# Binder design on CbiT: the exposed strand and its neighboring glutamate

The most distinctive residue of this site is a glutamate on a strand. It gives a binder a negative charge to pair with, right beside a largely nonpolar stretch of a neighboring strand. The target is the CbiT subunit of precorrin-6Y C5,15-methyltransferase from Eubacteriales, an enzyme of cobalamin (vitamin B12) biosynthesis. The binder is a 70-residue minibinder. Structures and binding effects alike were computed: the effects came from a structure prediction model's scoring of the interface, and nothing was measured.

Target sequence: MKWFKDEDFIRGEVPMTKFIKRNAIVSLLDVSEDDKVLEIGTGTGSVTCQMAVICKEVTTIERNDEAIEVAKKNFEKFGLNNVMLIKGKAPEGMDGADFNKVYIGGSGKNLESIMDKLDEKNNFTVIASFIIFENAYEFKDLLKKRNYKNIDTYMINVSRAEKLEMMIAENPVIIVRGEKND

Starting binder: NKERGFTPEAQKALHAILDEYSVKDVSNEETYEELLGRLEELFEKYGVEIIPLSEELQRRWVKRWLKQRQ

The predicted pose of the binder on its target:
């Protein structure tokens, strides 16, 4: 399987990053077979699974018990053996993580402290997704202040035709990507 | 309810165990299993949930943790 479909995942009551946005994140992060990925905000594990079937290893951190249980079911369903799932509120749980690629899917109010922990390392790409403009701006500002390079911002809008050919829009997502060099 | 997870107290306890084993030979299976037992007791005590999906991944993580204490 090259790309997971949304219907492949167990969802329960947990929000899921859907196909187009999921693949945009993985593509923009440029996940490859030798990468070690740190994910903050596991959710259903849909992005986790897509990265894990490509890369060497994924460390994923989630604080919500319902999301953890759903993600575990998805990891088991797909037979993944290269995922470390940690219950925690980042930056808690980030110690010991090895990575050169980072996806921040949810940070709560801890974004600055997460960045402080990430800045203990060099030579990685970080991408984050936001539904609130002010949060995306805060992250972009943090990248600039911390001398990250190749900072890019995207807005992804997805609309699908429903049963009666009405176009139903998903909430826009704002994606910010940057690189921490030397 | 007491706070569960990687609290500052749990991290301090983890670091103490890692410091103790950082000077031991964890390629020795008996020593490695002893370390795992200590870590499992700590994780249960503090409600830390860490789920390595394979034994190979678990060994890589433990080795990285120990190396960071050196």
């Amino acid at each position: 399987m090259k790309w997971f479909k949304d219907e492949d995942f167990i969802r329960g009551e947990v929000p899921m990053t859907k196909f187009i946005k999921r693949n945009a994140i993985v593509s923009l992060l440029d996940v490859s077979e030798d990468d070690k990925v740190l994910e903050i905000g596991t959710g259903t594990g849909s992005v986790t699974c897509q990265m894990a079937v490509i890369c060497k290893e994924v460390t994923t951190i989630e604080r919500n018990d319902e999301a953890i249980e759903v993600a575990k079911k998805n990891f088991e369903k797909f037979g993944l053996n290269n995922v470390m799932l940690i219950k925690g509120k980042a930056p808690e749980g980030m110690d010991g993580a090895d990575f050169n690629k980072v996806y921040i899917g949810g940070s709560g109010k801890n974004l600055e402290s997460i960045m402080d922990k990430l800045d203990e390392k060099n030579n990685f790409t970080v991408i984050a997704s936001f539904i609130i403009f002010e949060n995306a701006y805060e992250f972009k500002d943090l990248l600039k202040k911390r001398n990250y390079k190749n900072i890019d911002t995207y807005m992804i809008n997805v609309s699908r035709a429903e049963k009666l050919e009405m176009m139903i829009a998903e909430n826009p997502v704002i994606i910010v990507r940057g690189e921490k060099n030397d | 309810n007491k706070e569960r997870g990687f609290t500052p107290e749990a991290q301090k306890a983890l670091h103490a165990i890692l410091d103790e084993y950082s000077v031991k030979d964890v390629s020795n299976e008996e020593t490695y299993e002893e370390l795992l037992g200590r870590l499992e007791e700590l994780f249960e005590k503090y409600g830390v949930e860490i789920i390595p999906l394979s034994e190979e991944l678990q060994r890589r993580w433990v080795k990285r943790w120990l190396k960071q204490r050196q």

The glutamate is the target's E57. In the starting model, the binder's R60 and R64, both on its third helix, formed salt bridges with it. On the same helix, W61 lay across the target's T59, M84, I86, G96 and A97, and L57 covered E57, N82, V83 and M84.

The other half of the interface was a short binder segment, E49 to S54, running along the target strand V83 to K87. Backbone hydrogen bonds joined the binder's E49, I51 and L53 to the target's K87, L85 and V83. Each candidate below was compared with the baseline, the best design up to that point.

## S54H

S54H put an imidazole ring in place of a small hydroxyl side chain, and it underperformed the baseline in silico. S54 sits in the loop just after the binder's strand, where its side chain hydrogen-bonded to the backbone of the target's N81 and rested against that residue. With H54 the model no longer placed the interface with confidence. Histidine is also polar, so its larger size is the likelier problem. The baseline stayed as it was.

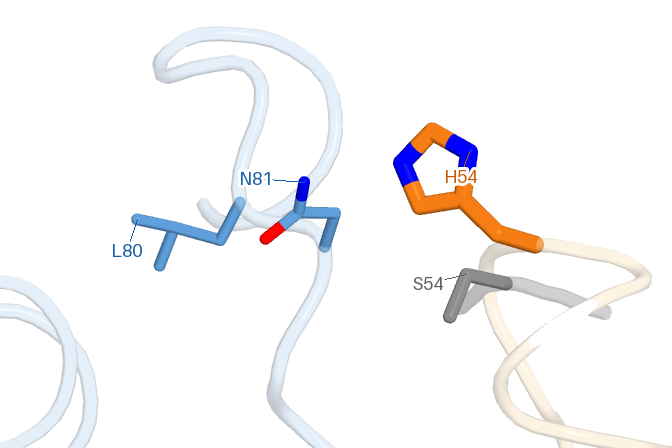
S54H beside the target's L80 and N81, with the old side chain in gray, the new one in orange and target residues in blue. Each close-up shows one of several predicted models, with close polar atoms joined by dashes; the discussion ignores those that don't recur across predictions.

## E49M

E49M replaced an acidic side chain with a nonpolar one, and computed binding went down. At the start of the binder's pairing segment, E49 lay against the target's K87 and shared a backbone hydrogen bond with it. The methionine variant gave no dependable interface model. Losing a negative charge next to a lysine probably hurt, although E49 also had the target's D65, a like charge, nearby. The baseline was kept.

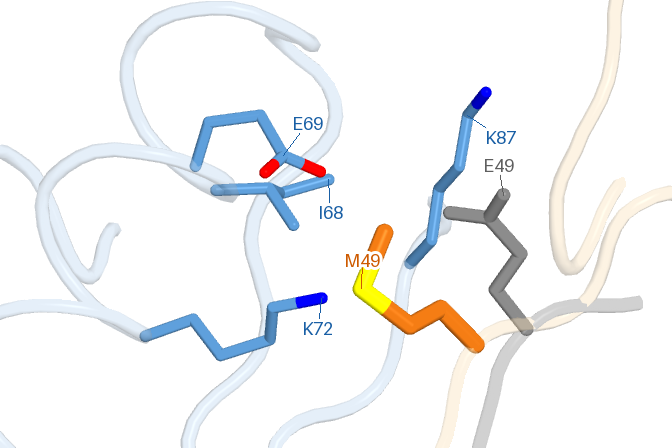
E49M with the target's I68, E69, K72 and K87.

## I50L

I50L, a swap between two nonpolar side chains of equal size, was computed to be favorable and became the new baseline. I50 is on the binder's strand and had touched the target's M84 and I86; L50 kept only the I86 contact. Elsewhere, the binder's R4 was no longer close to the like-charged K87, and L53 lost its contact with L80. The shorter contact list does not explain the gain, though easing the repulsion at R4 may have contributed.

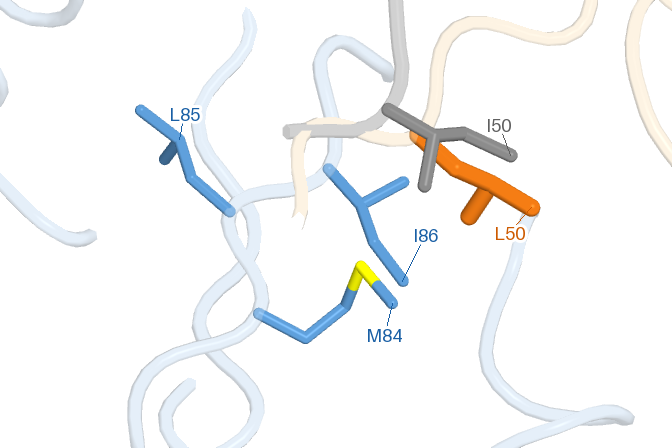
I50L with the target's M84, L85 and I86.

## S54A

S54A removed only the hydroxyl group, yet the calculation strongly disfavored it. In the baseline, S54 still hydrogen-bonded to the backbone of the target's N81. Alanine is about as small but cannot make that bond through its side chain, and the interface was no longer modeled with confidence. The comparison suggests that the hydroxyl mattered as well as the small size. The baseline did not change.

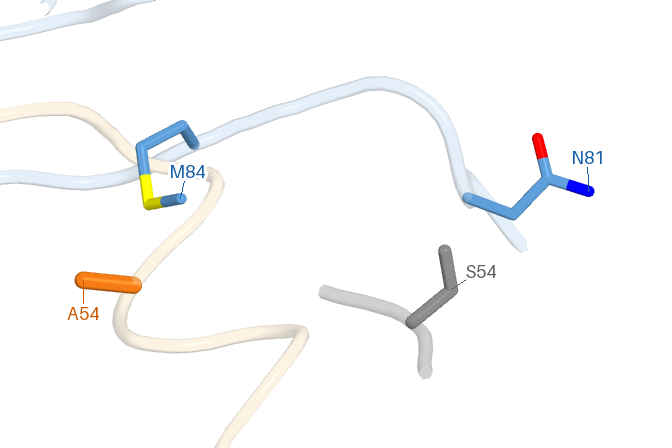
S54A, laid onto the earlier design's pose, near the target's N81 and M84.

## W61Y

W61Y traded one aromatic side chain for a smaller one with a hydroxyl, and it was computed to be unfavorable. W61, in the middle of the binder's third helix, hydrogen-bonded to the target's E57 and covered T59, M84, G96 and A97. Y61 kept much of that surface, touched I86 and gained a hydrogen bond to the backbone of D95, but lost the bond to E57 and the contact with A97. The new bond evidently did not make up for the losses. The baseline stood.

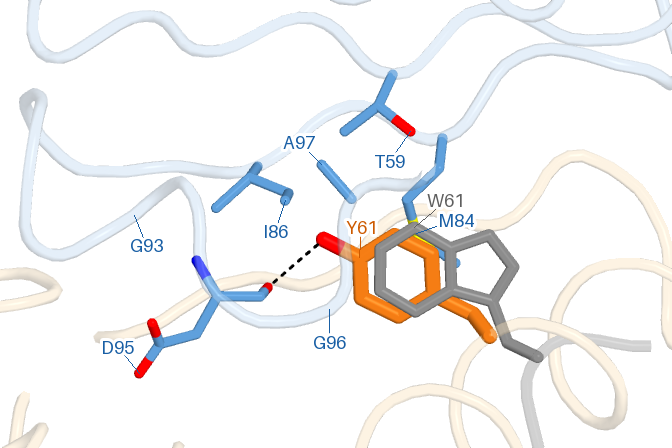
W61Y with the target's T59, M84, I86, G93, D95, G96 and A97.

## E49I

E49I placed a branched, nonpolar side chain opposite the target's K87, and computed binding fell sharply. In the current baseline, E49 formed a salt bridge with K87 in addition to their backbone hydrogen bond. Isoleucine cannot form the salt bridge, and the model did not settle on a trustworthy interface. The lost charge pairing is the simplest explanation. The baseline was retained.

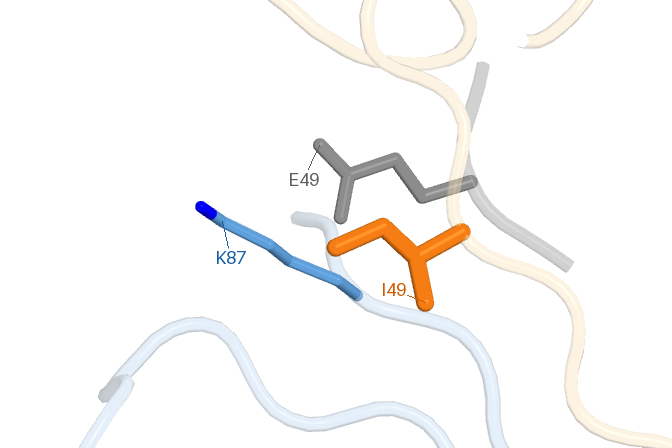
E49I facing the target's K87.

## S54E

S54E introduced a longer, negatively charged side chain, and it fell far behind the baseline in silico. The position had held a small serine bonded to the backbone of the target's N81. Glutamate can also hydrogen-bond, but no confident arrangement emerged for this variant. Its extra bulk, its charge or both may have been poorly tolerated in this tight spot. The baseline carried on unchanged.

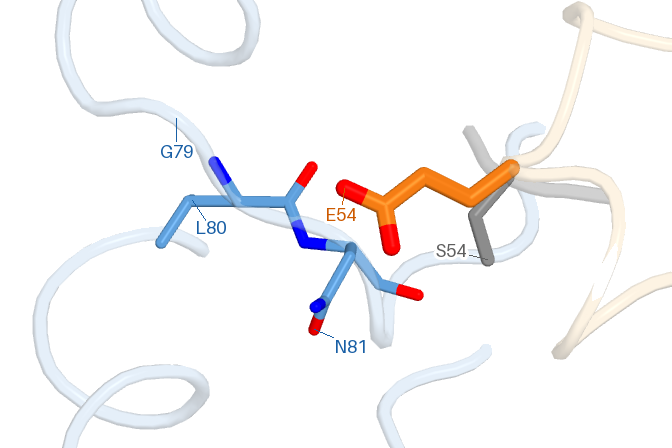
S54E, laid onto the earlier design's pose, with the target's G79, L80 and N81.

## E49Q

E49Q removed the charge while nearly preserving the side chain's shape, and it was disfavored by the calculation. This variant was modeled clearly: Q49 kept both the backbone hydrogen bond to the target's K87 and the contact with it, and only the salt bridge disappeared. The binder's E3 gained a salt bridge with the target's K89, which did not rescue the score. The result points to the charge on E49 as useful in itself. The baseline held.

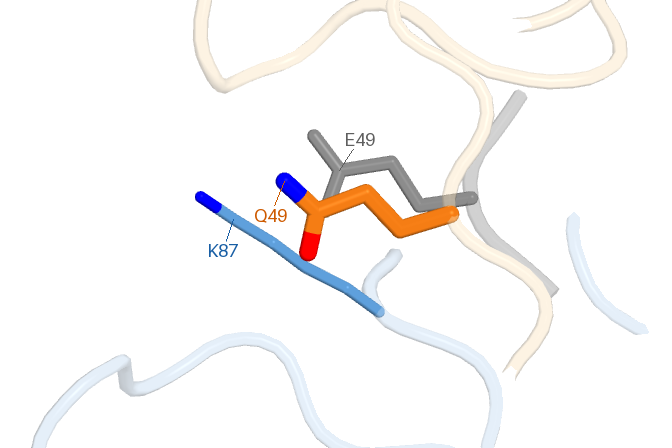
E49Q facing the target's K87.

## P52I

P52I replaced a rigid ring with a flexible, branched side chain, and the predicted loss was large. P52 is on the binder's strand, between two residues that bond to the target's backbone, and it touched the target's M84. Isoleucine is nonpolar too, so greasiness alone was not enough, and the interface was no longer confidently predicted. Proline's restraint on the backbone may have helped hold the segment in shape. The baseline remained in place.

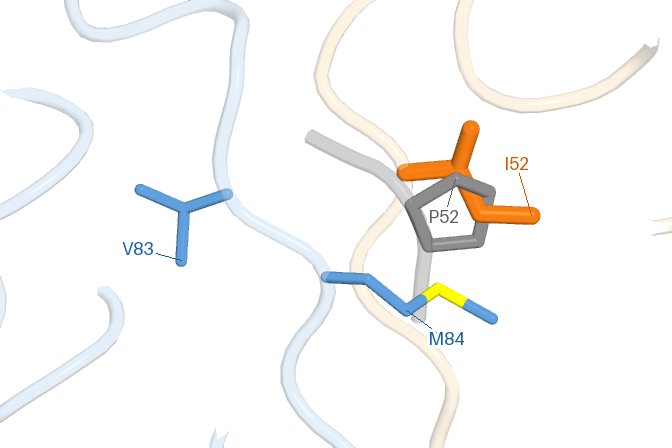
P52I with the target's V83 and M84.

## R64L

R64L exchanged a long, positively charged side chain for a nonpolar one, and computed binding dropped by a wide margin. Near the end of the contacting face of the third helix, R64 formed a salt bridge with the target's E57 and lay against D98, despite having the like-charged K36 nearby. Leucine offers no charge to either acidic residue, and a reliable interface was not recovered. The baseline was unchanged.

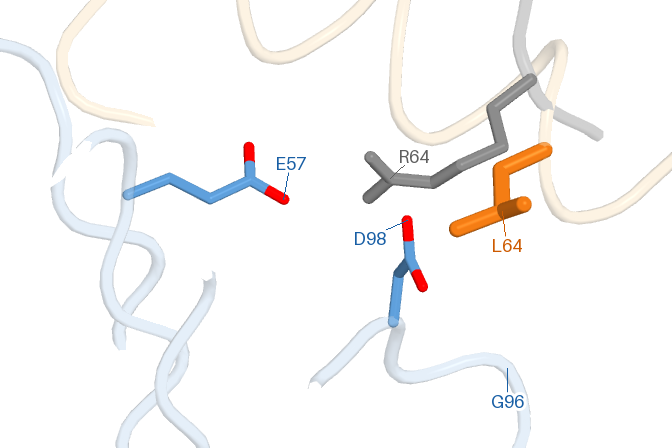
R64L with the target's E57, G96 and D98.

## S54N

S54N brought in another polar side chain that can hydrogen-bond, but it was heavily disfavored by the calculation. Serine's bond to the backbone of the target's N81 was not carried over into any confident model. Since asparagine is polar and uncharged, hydrogen-bonding ability alone seems insufficient here; its larger size may be the difficulty. The baseline stayed.

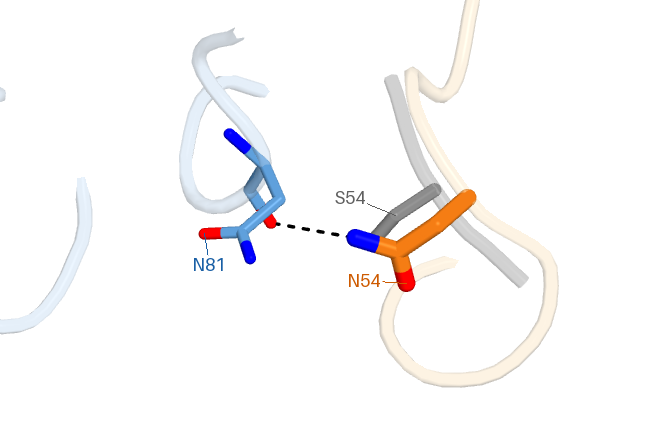
S54N beside the target's N81.

## R64I

R64I again removed the positive charge, this time with a branched side chain, and it was computed to be strongly unfavorable. The baseline's salt bridge to the target's E57 and contact with D98 had no counterpart in a confident model. A nonpolar residue facing two acidic ones is a plausible cause. The baseline was not replaced.

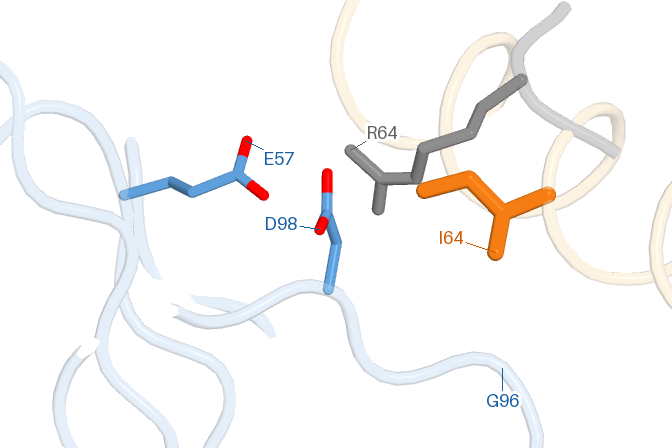
R64I with the target's E57, G96 and D98.

## R64Y

R64Y tried a large aromatic side chain with a hydroxyl, and it also underperformed in silico, though the drop was not rated as severe as for leucine or isoleucine. Tyrosine has size and some polarity but no positive charge to pair with the target's E57. The model was again unsure of the interface, so why this variant lost less cannot be read from contacts. The baseline persisted.

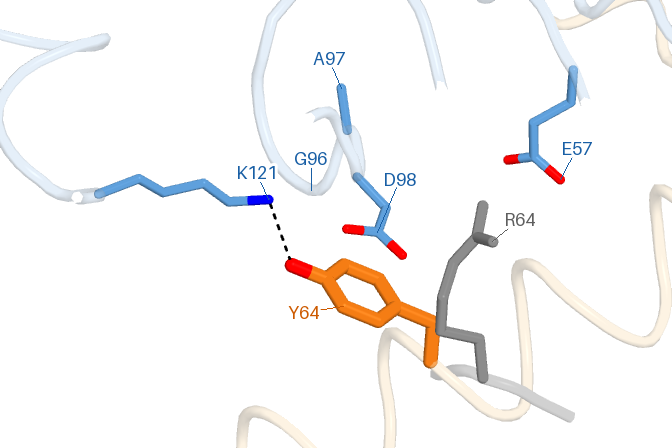
R64Y with the target's E57, G96, A97, D98 and K121.

## I51L

I51L moved a branch point one carbon along a nonpolar side chain, and computed binding went down. I51, at the center of the binder's strand, lay against the target's L85 and shared a backbone hydrogen bond with it. The variant had no confidently modeled interface. Polarity and size barely changed, so side-chain shape is the likely difference, but the contacts cannot confirm it. The baseline was kept.

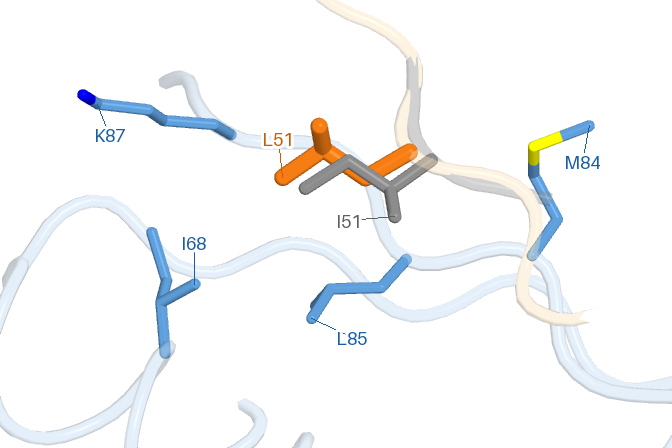
I51L with the target's I68, M84, L85 and K87.

## S54L

S54L put a bulky nonpolar side chain in the loop, and the calculation rated it far below the baseline. The serine's hydrogen bond to the backbone of the target's N81 is beyond leucine's side chain, which is also much larger. No firm interface was predicted. Both the missing hydroxyl and the added bulk could account for the result. The baseline went forward as before.

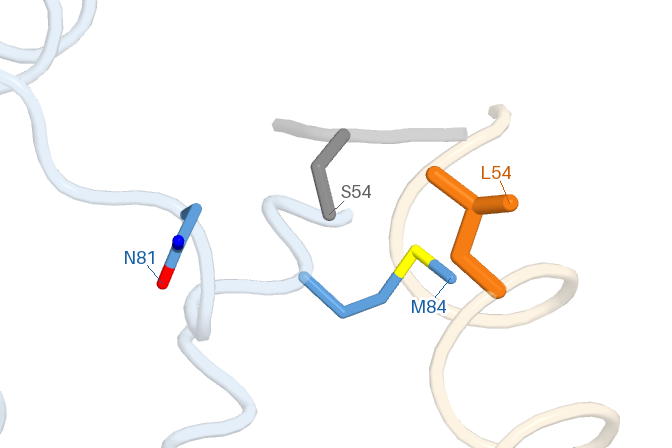
S54L, laid onto the earlier design's pose, with the target's N81 and M84.

## I51M

I51M substituted a longer, unbranched nonpolar side chain, and it outperformed the baseline in silico, becoming the new one. The backbone hydrogen bond to the target's L85 and the contact with that residue were kept, while M51 also reached I68 and K72 on a target helix. The binder's L53 regained its contact with L80. Methionine's length and flexibility probably let it cover more of the surface than isoleucine did.

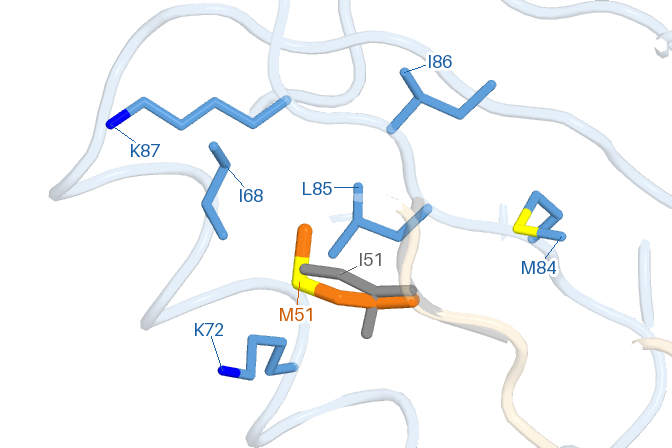
I51M with the target's I68, K72, M84, L85, I86 and K87.

## W61F

W61F kept an aromatic ring but removed the indole's NH and some of its area, and the computed penalty was large. W61 had hydrogen-bonded to the target's E57 and covered T59, M84, I86, G96 and A97. Phenylalanine's side chain cannot hydrogen-bond in that way, and the interface was not predicted with confidence. Loss of both polarity and surface fits the outcome. The baseline was left alone.

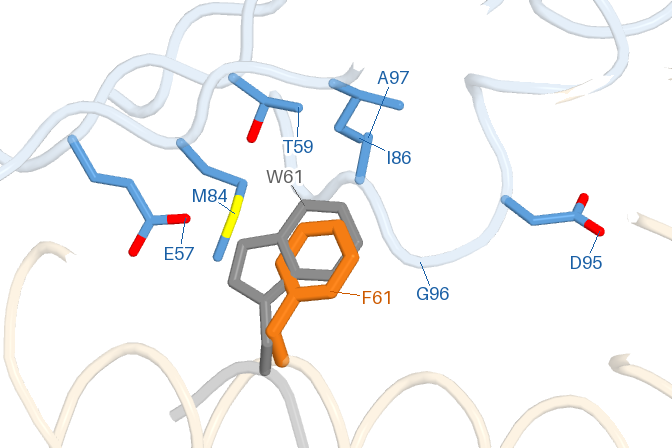
W61F with the target's E57, T59, M84, I86, D95, G96 and A97.

## L53T

L53T replaced a nonpolar side chain with a smaller one bearing a hydroxyl, and it was favored by the calculation, so it became the baseline. L53 had touched the target's F75, L80, N81 and V83. T53 gave up L80 but kept the other three and the backbone hydrogen bond to V83. Its side chain also bonded to the backbone of N81, N82 and V83. Those added polar contacts probably outweighed the lost nonpolar one. Nearby, M51 gained contacts with I86 and K87.

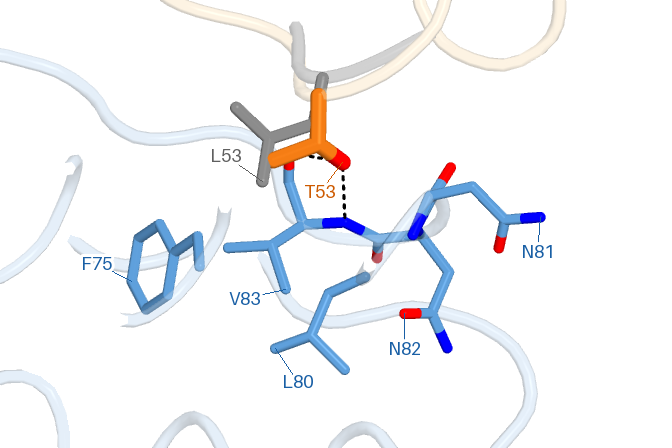
L53T with the target's F75, L80, N81, N82 and V83.

## Final design

The last baseline was the best design overall. It carried I50L, I51M and L53T, was computed to bind far better than the start, and had a confidently predicted interface.

Final binder: NKERGFTPEAQKALHAILDEYSVKDVSNEETYEELLGRLEELFEKYGVELMPTSEELQRRWVKRWLKQRQ

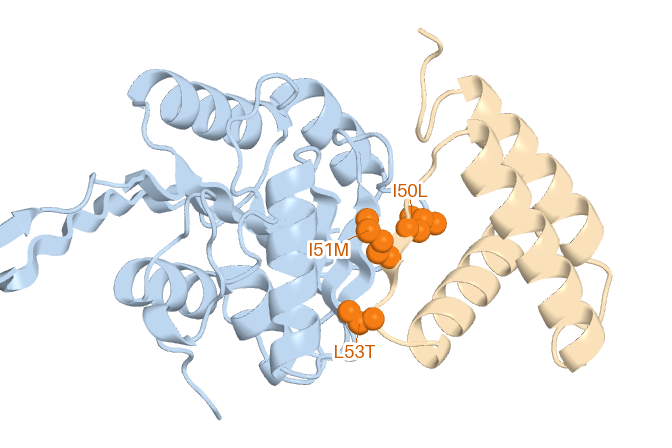
The whole final complex, with the target in pale blue, the binder in pale orange and the side chains that differ from the start as orange spheres.

## What this target wants from a binder

The predictions favor a binder strand that bonds to the backbone of the target's V83, L85 and K87, with side chains matched to each spot. Position 49 calls for a negative charge facing K87: glutamine, methionine and isoleucine all scored lower. Position 50 accepted leucine over isoleucine, for reasons the contacts leave unclear. Position 51 favored long, flexible methionine; leucine lost to isoleucine there, so nonpolar character alone is not enough. At position 52, proline was preferred to the one alternative tried, isoleucine.

Where the strand gives way to the loop, small hydroxyl side chains did well. Threonine at 53 was favored over leucine, and serine at 54 over all five replacements. Alanine shows that small size does not suffice at 54, and asparagine that polarity does not. Bulk, charge and loss of the hydroxyl are all best avoided there.

On the helix, position 61 favored tryptophan, which combines broad coverage with a hydrogen bond to E57; tyrosine and phenylalanine both fell short. Position 64 favored arginine, whose positive charge suits E57 and D98, over leucine, isoleucine and tyrosine. R60 also pairs with E57, and L57 and F6 add nonpolar contacts, but none of these three was varied, so their importance remains an inference from the model.